A nanobody against an HTH-like domain-containing protein

A lone tyrosine supplied the only aromatic ring in a largely helical site, rich in glutamates, on an HTH-like domain-containing protein from Eubacteriales. The binder was a nanobody, numbered here sequentially along its chain. Every structure, and every gain, loss or tie in binding, was computed rather than measured.

Target: MTDMELAEILRSMYENARRNEAVCQVNLFGILYAKELQSSGCTIKHIVELSGIQSGYVSEISKGIKLSRYVVPRGDRE

Starting design: QVQLVESGGGLVQAGGSLRLSCAASGFTSSINTMAWYRQAPGKEREWVAAINVPNGSPRYADSVKGRFTISRDNAKNTVYLQMNSLKPEDTAVYYCNVLAQGYDGRYTPYWGQGTQVTVSA

Backbone model:
């Protein structure tokens, strides 16, 4: 998965988030794509720059990557 | 099953226009993003433009802003790239790209086979 593909996914999750859940989606991106982000050879800062979202979200993605060791996103509704 | 078919490429003189189309079929989940990339000989594939499907918001690479317009037919899963004021530097194979969400909440990128655009001086 390329840096632009990851950036486009991040942008889509951020832009289409439910009201007041944009930061949650940024964190969730880090959880869902932790393996790709760690193996991509690209920095999180670069991914954020390519996506066009605020640079302040780098730490939130990093938090999501760390959380991926401890959580599994839900596979169903509810 | 999933199929992305690009069309509209060809040979055009500098200053001319082309309109690319990409028809998406076979998707069982909703499409979130449709995009165009291009690859010139000896270069890496580069992002050109994208459209966010839920709200229709377009984005462009700086090298094509003001010259290219991405649009989508909501009734069909078809994305268009209107290319105006073409330059020889725009010569490349143009690829359609689609991001569709799977059941696990992850997005999967899908790629077309590409259509050649050649801009002669």
């Amino acid at each position: 998965m390329t840096d632009m593909e990851l950036a486009e996914i991040l942008r889509s999750m951020y832009e289409n988030a439910r009201r007041n859940e944009a930061v949650c989606q940024v964190n969730l991106f880090g959880i869902l794509y932790a393996k790709e982000l760690q193996s991509s050879g690209c920095t999180i800062k670069h991914i954020v720059e390519l996506s066009g979202i605020q640079s302040g979200y780098v730490s939130e993605i990093s938090k999501g990557i760390k959380l991926s060791r401890y959580v599994v996103p839900r596979g169903d509704r509810e | 099953q999933v199929q992305l078919v690009e069309s509209g490429g060809g040979l055009v003189q500098a200053g001319g226009s082309l309109r690319l189309s990409c028809a998406a079929s076979g998707f069982t989940s909703s499409i979130n993003t449709m995009a165009w990339y291009r690859q010139a000989p000896g270069k890496e594939r580069e992002w050109v433009a994208a459209i966010n499907v839920p709200n229709g918001s377009p984005r462009y690479a700086d090298s094509v802003k003001g010259r290219f317009t991405i649009s989508r037919d909501n009734a069909k899963n078809t994305v268009y790239l209107q290319m105006n004021s073409l330059k020889p530097e725009d010569t490349a194979v143009y690829y359609c790209n689609v991001l569709a969400q799977g059941y696990d909440g992850r997005y999967t990128p899908y790629w077309g086979q590409g259509t050649q655009v050649t801009v002669s001086a």

At the outset, the binder's CDR2 loop met target E8, R11, E15 and N16, its CDR3 loop reached across target I9 to that tyrosine, Y33, and its framework covered target M4, E5 and E8.

The first candidate carried L99Y and Y103R in CDR3, where L99 had rested against target E8 and I9 and Y103 had grazed target G75. With both in place, predicted binding was about the same as for the start, which remained the working design. Y99 kept the leucine's partners, and R103 made a backbone hydrogen bond with target D76, an interaction that needed no arginine side chain.

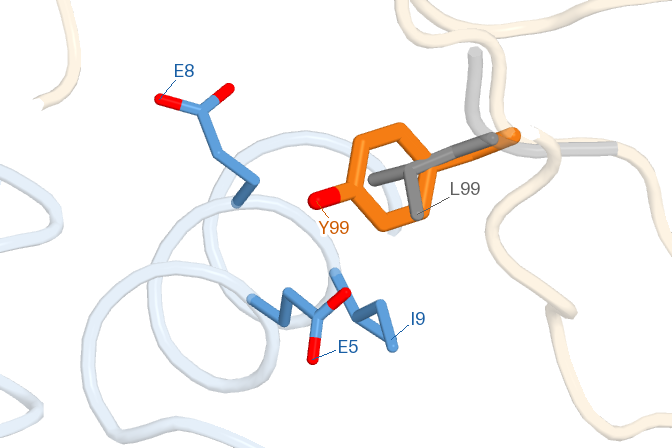
L99Y beside target E5, E8 and I9, with the old side chain gray, the new one orange and target residues blue. Here and below, any dashes link polar atoms that lie close in one sampled model; some don't hold up in repeat predictions, and the text doesn't count them.

The next candidate paired L99V with R106K. In CDR3, R106 had hydrogen-bonded to the target's L32 backbone, lain against Y33 and formed a salt bridge with E36. This variant was predicted to bind less strongly than the working design. K106 preserved those interactions, whereas V99 hardly reached target E8 and I9, so lost packing was a plausible cause.

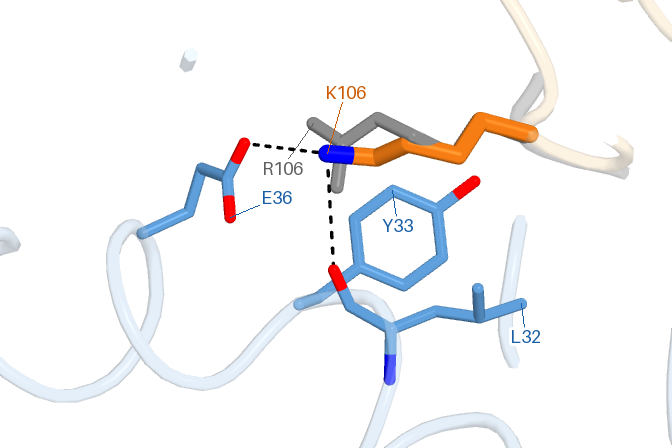
R106K with target L32, Y33 and E36.

N52K and N55K altered CDR2, where N52 had touched target E15 and hydrogen-bonded to N16, and binder N55 had hydrogen-bonded to target E15. Once both were in the sequence, expected affinity was lower. K52 turned to target E8 and S12, close to the positive R11, and K55 found no stable partner. A new salt bridge to E8 apparently did not repay the lost amide bonds.

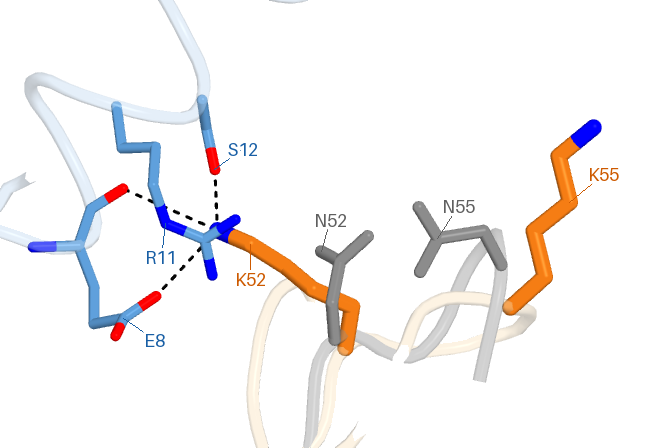
N52K and N55K near target E8, R11 and S12, with the old binder laid onto the new pose.

N52V came with Y107M. In CDR3, Y107 had packed against target I9 and M13 while its backbone bonded to Y33. The pair's computed effect on binding was neutral. M107 retained I9 and the backbone bond but lost M13. V52 lay against target S12 and E15, and the backbone of binder V53 picked up target N16, perhaps compensating for the missing asparagine.

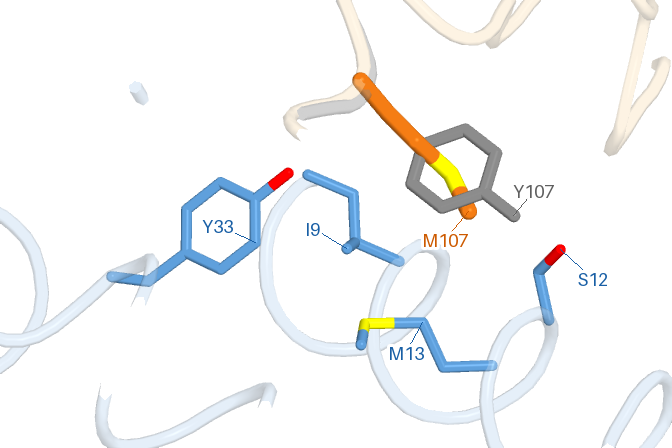
Y107M among target I9, S12, M13 and Y33.

N52Y replaced the same asparagine, while D104W replaced a CDR3 residue that had only brushed target L32. With these in place, modelled binding was weaker. Y52 still bonded to target N16, and W104 lay along the target loop from P73 to G75. However, binder L99 lost target I9 and binder Y107 lost target M13, suggesting that the added bulk disturbed hydrophobic packing.

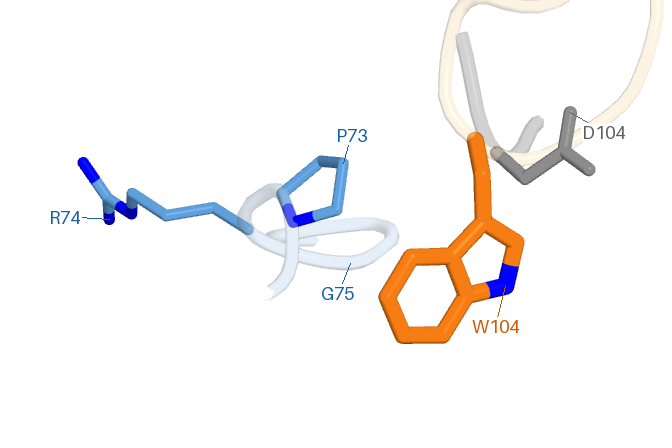
D104W beside target P73, R74 and G75.

N97I changed a CDR3 residue without a lasting target contact, and R106N removed the arginine that had spanned target L32, Y33 and E36. The variant was predicted to bind less strongly. I97 also found no partner, and N106 only skimmed Y33. Asparagine was probably too short to cover this patch.

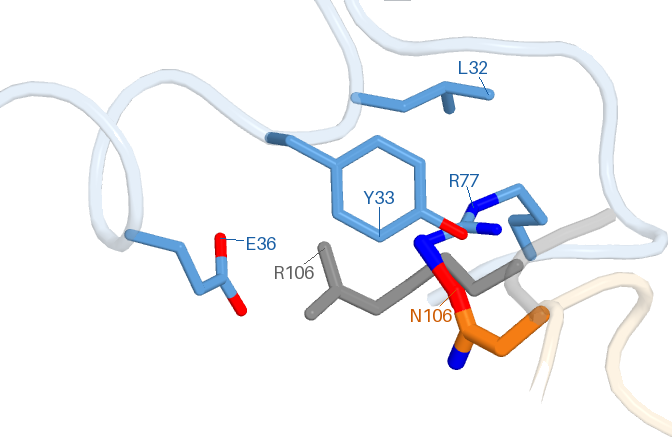
R106N with target L32, Y33, E36 and R77.

N52L removed the amide bonded to target N16, and G105R added a CDR3 side chain where glycine had grazed target L32. Once they were introduced, expected affinity was essentially unchanged. L52 packed against target R11, S12 and E15, and R105 bonded to the target's R74 backbone. These gains may have balanced the lost hydrogen bond.

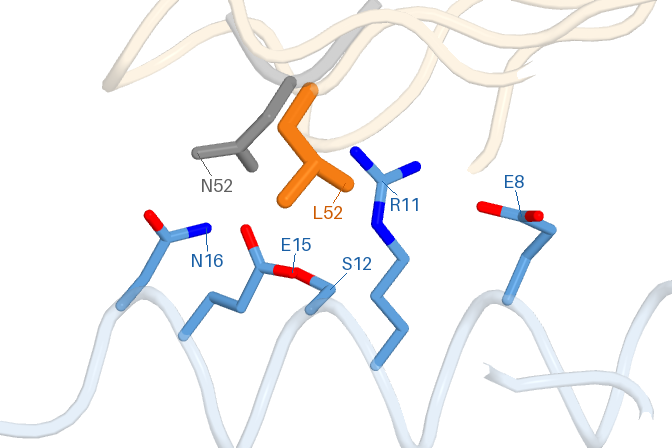
N52L among target E8, R11, S12, E15 and N16.

N52L then appeared with R106Y, again replacing the partners of target N16 and E36. The predicted effect on binding was unfavorable. L52 touched target E15 and N16, and Y106 touched target L32 and Y33, but the hydrogen bonds at both positions and the salt bridge were gone. Packing alone seemed insufficient in this combination.

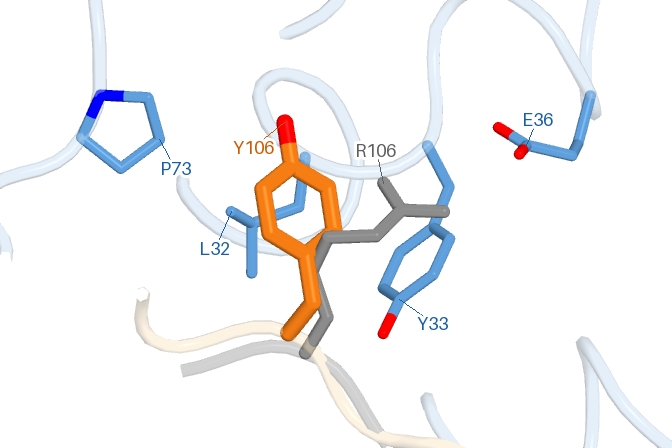
R106Y beside target L32, Y33, E36 and P73.

S57N changed a CDR2 serine that had scarcely reached target E15, and Y107H changed the ring lying on target I9 and M13. With both in place, predicted binding was stronger, and this candidate became the working design. N57 hydrogen-bonded to E15, while H107 kept the tyrosine's contacts and added a hydrogen bond to target S12. Either new bond could have helped, even though binder P109 slipped off target E5.

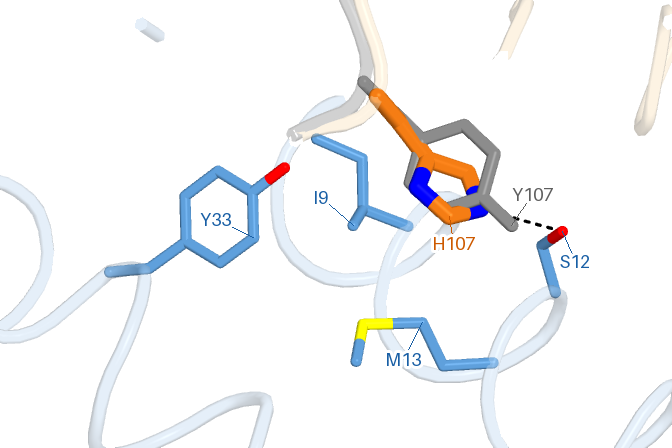
Y107H with target I9, S12, M13 and Y33.

N55R replaced a hydrogen-bond partner of target E15, and Q101Y replaced a CDR3 residue with no regular contact. This variant was predicted to bind far less strongly than the working design. R55 reached the target's A17 backbone and Y101 met target D76, but binder N52 lost its bond to E15 and framework W47 left target M4 and E8. The binder appeared to have shifted at the expense of established contacts.

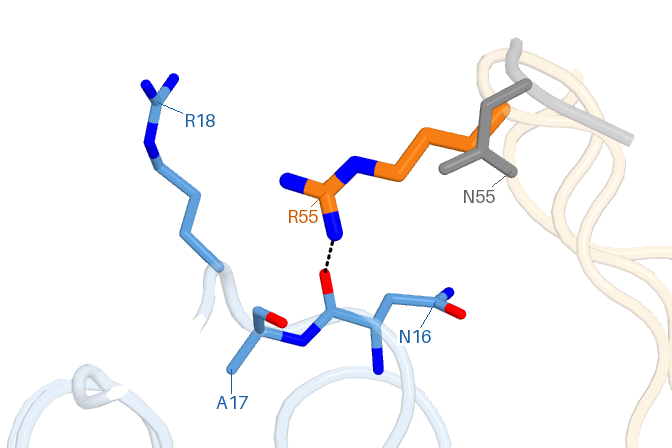
N55R near target N16, A17 and R18, with the old binder laid onto the new pose.

N32L in CDR1 came with N52R. Binder N32 had lightly touched target S12 and N16, and N52 had by then bonded to both target E15 and N16. Once these changes were made, expected affinity was far lower. Binder L32 only grazed S12. R52 formed a salt bridge with E15, but binder N55 and N57 lost their bonds to it and binder P54 left N16. One long side chain had probably disrupted a network of short ones.

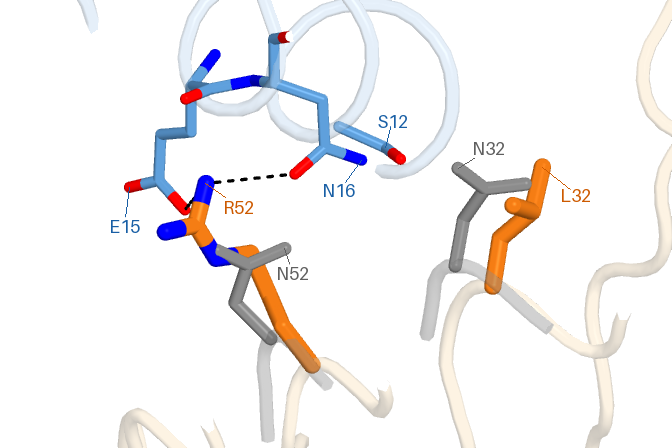
N52R and N32L with target S12, E15 and N16.

Y103V removed a ring that had leaned on target R77, and R106Y replaced the arginine on target L32, Y33 and E36. The computed effect on binding was favorable, and both changes entered the working design. V103 made no lasting contact. Y106 gave up the salt bridge but kept the L32 backbone bond and packed against target L32, Y33 and P73. That fuller fit, or the retained binder N52, might explain why R106Y fared better here than alongside N52L.

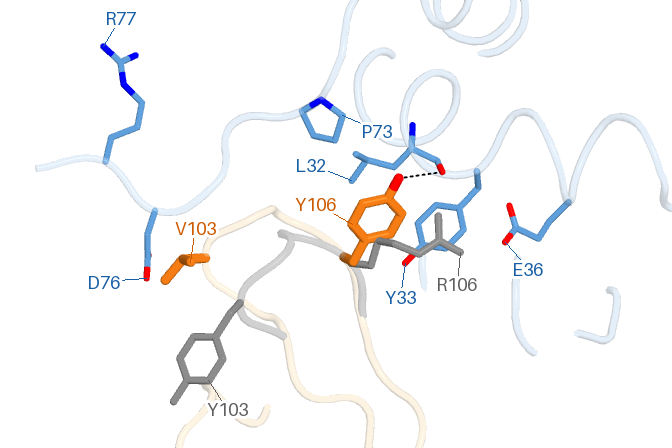
R106Y and Y103V with target L32, Y33, E36, P73, D76 and R77.

D104E lengthened a residue that had skimmed target L32, P73 and R74, and H107T removed the ring against target I9, S12 and M13. With these in place, modelled binding was about the same, and neither was kept. T107 held only target I9 and the backbone bond to Y33. E104 settled against P73 and R74, possibly offsetting that loss.

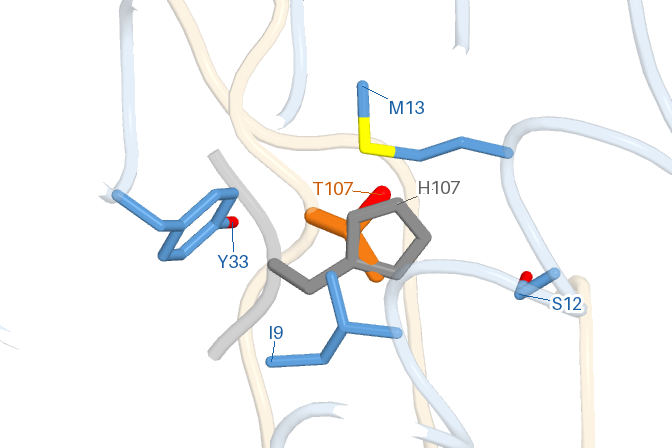
H107T among target I9, S12, M13 and Y33.

H107F replaced the histidine bonded to target S12, and P109H replaced a CDR3 proline that no longer held any target residue. The variant was predicted to bind more strongly and became the working design. F107 lost S12 but kept target I9, M13 and the backbone bond to Y33. H109 packed against target E5 and I9 and bonded to the E5 backbone, while framework W111 regained its bond to E5. Better coverage of this helix was a likely reason, though neither change was tested alone.

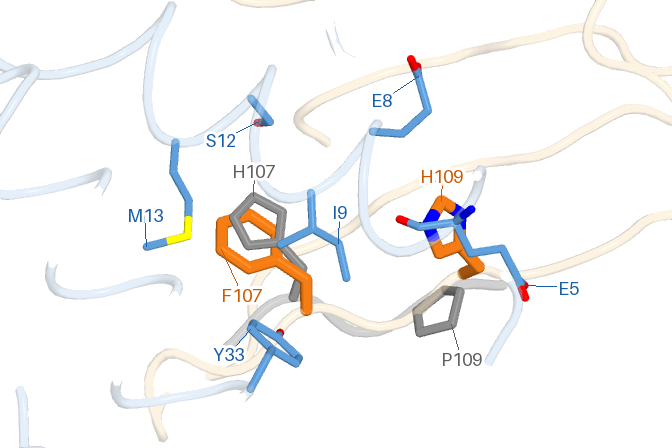
H107F and P109H with target E5, E8, I9, S12, M13 and Y33.

T33L changed a CDR1 residue that had brushed target E8 and S12, and L99M changed the leucine on target I9. Once both were present, expected affinity was far lower. Both new side chains met E8, and M99 kept I9, but binder H109 lost I9, and both it and binder W111 lost their bonds to target E5. The longer side chains may have crowded their neighbors.

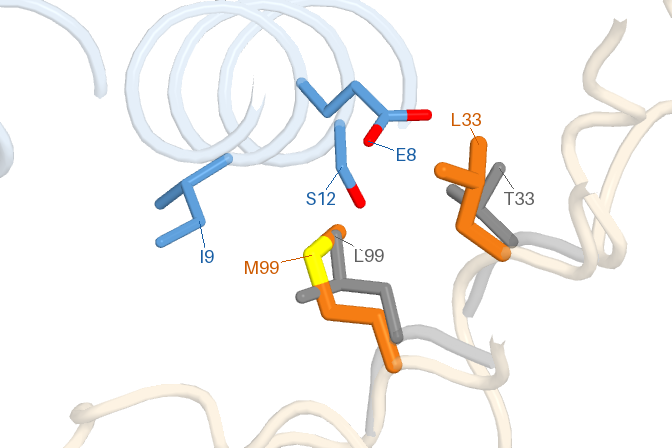
L99M and T33L beside target E8, I9 and S12.

N52I removed the amide bonded to target E15 and N16, and Y106K removed the ring on target L32 and Y33. The predicted effect on binding was strongly unfavorable. I52 merely rested on E15, K106 hardly reached L32, and framework W47 lost target E8. Weakening two separate patches together probably explained the size of the drop.

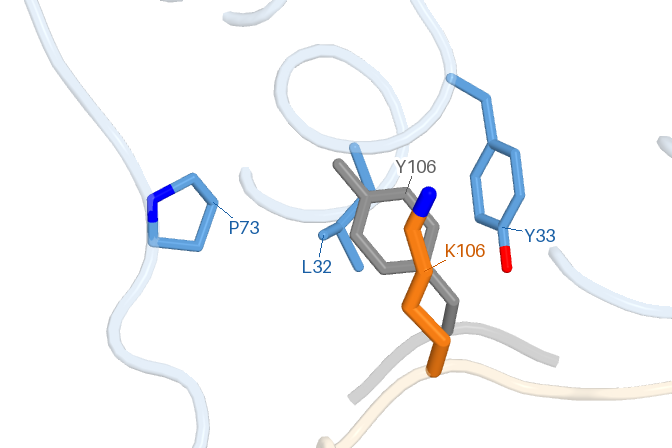
Y106K with target L32, Y33 and P73.

The best design therefore carried S57N, Y103V, R106Y, Y107F (by way of histidine) and P109H, and its predicted binding was far better than that of the start, with a confidently modelled interface.

Final design: QVQLVESGGGLVQAGGSLRLSCAASGFTSSINTMAWYRQAPGKEREWVAAINVPNGNPRYADSVKGRFTISRDNAKNTVYLQMNSLKPEDTAVYYCNVLAQGVDGYFTHYWGQGTQVTVSA

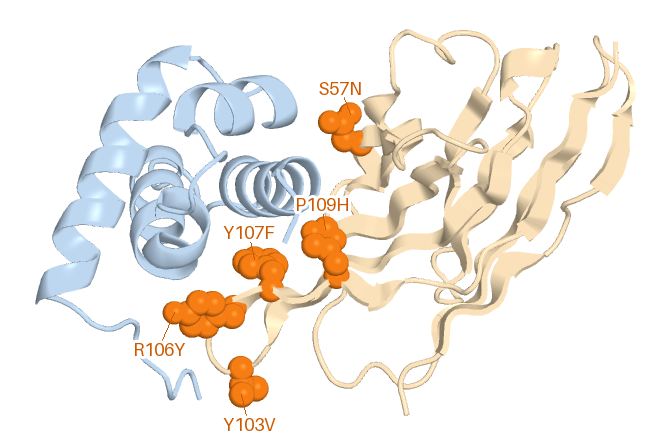
The final complex, with the target pale blue, the binder pale orange and side chains that differ from the start as orange spheres.

Because changes came in pairs, the preferences at single positions remained inferences. The predictions favored short, neutral amides at binder 52, 55 and 57, gathered around target E15 and N16. Valine or leucine at 52 was sometimes tolerated, but every candidate with lysine or arginine at 52 or 55 fared worse, despite the nearby glutamate.

In CDR3, the predictions favored leucine at 99, a ring at 107 and histidine at 109 around target E5, I9 and M13, although 107 also accepted methionine and threonine, which kept its backbone bond to target Y33. Binder 106 did best with tyrosine or arginine across target L32 and Y33, while candidates with lysine or asparagine there lost ground. Binder Y37, W47, R59 and W111 completed the interface with aromatic packing and polar bonds on target M4, E5 and E8. The main thing to avoid was a larger side chain that gained a contact of its own while its neighbors lost theirs.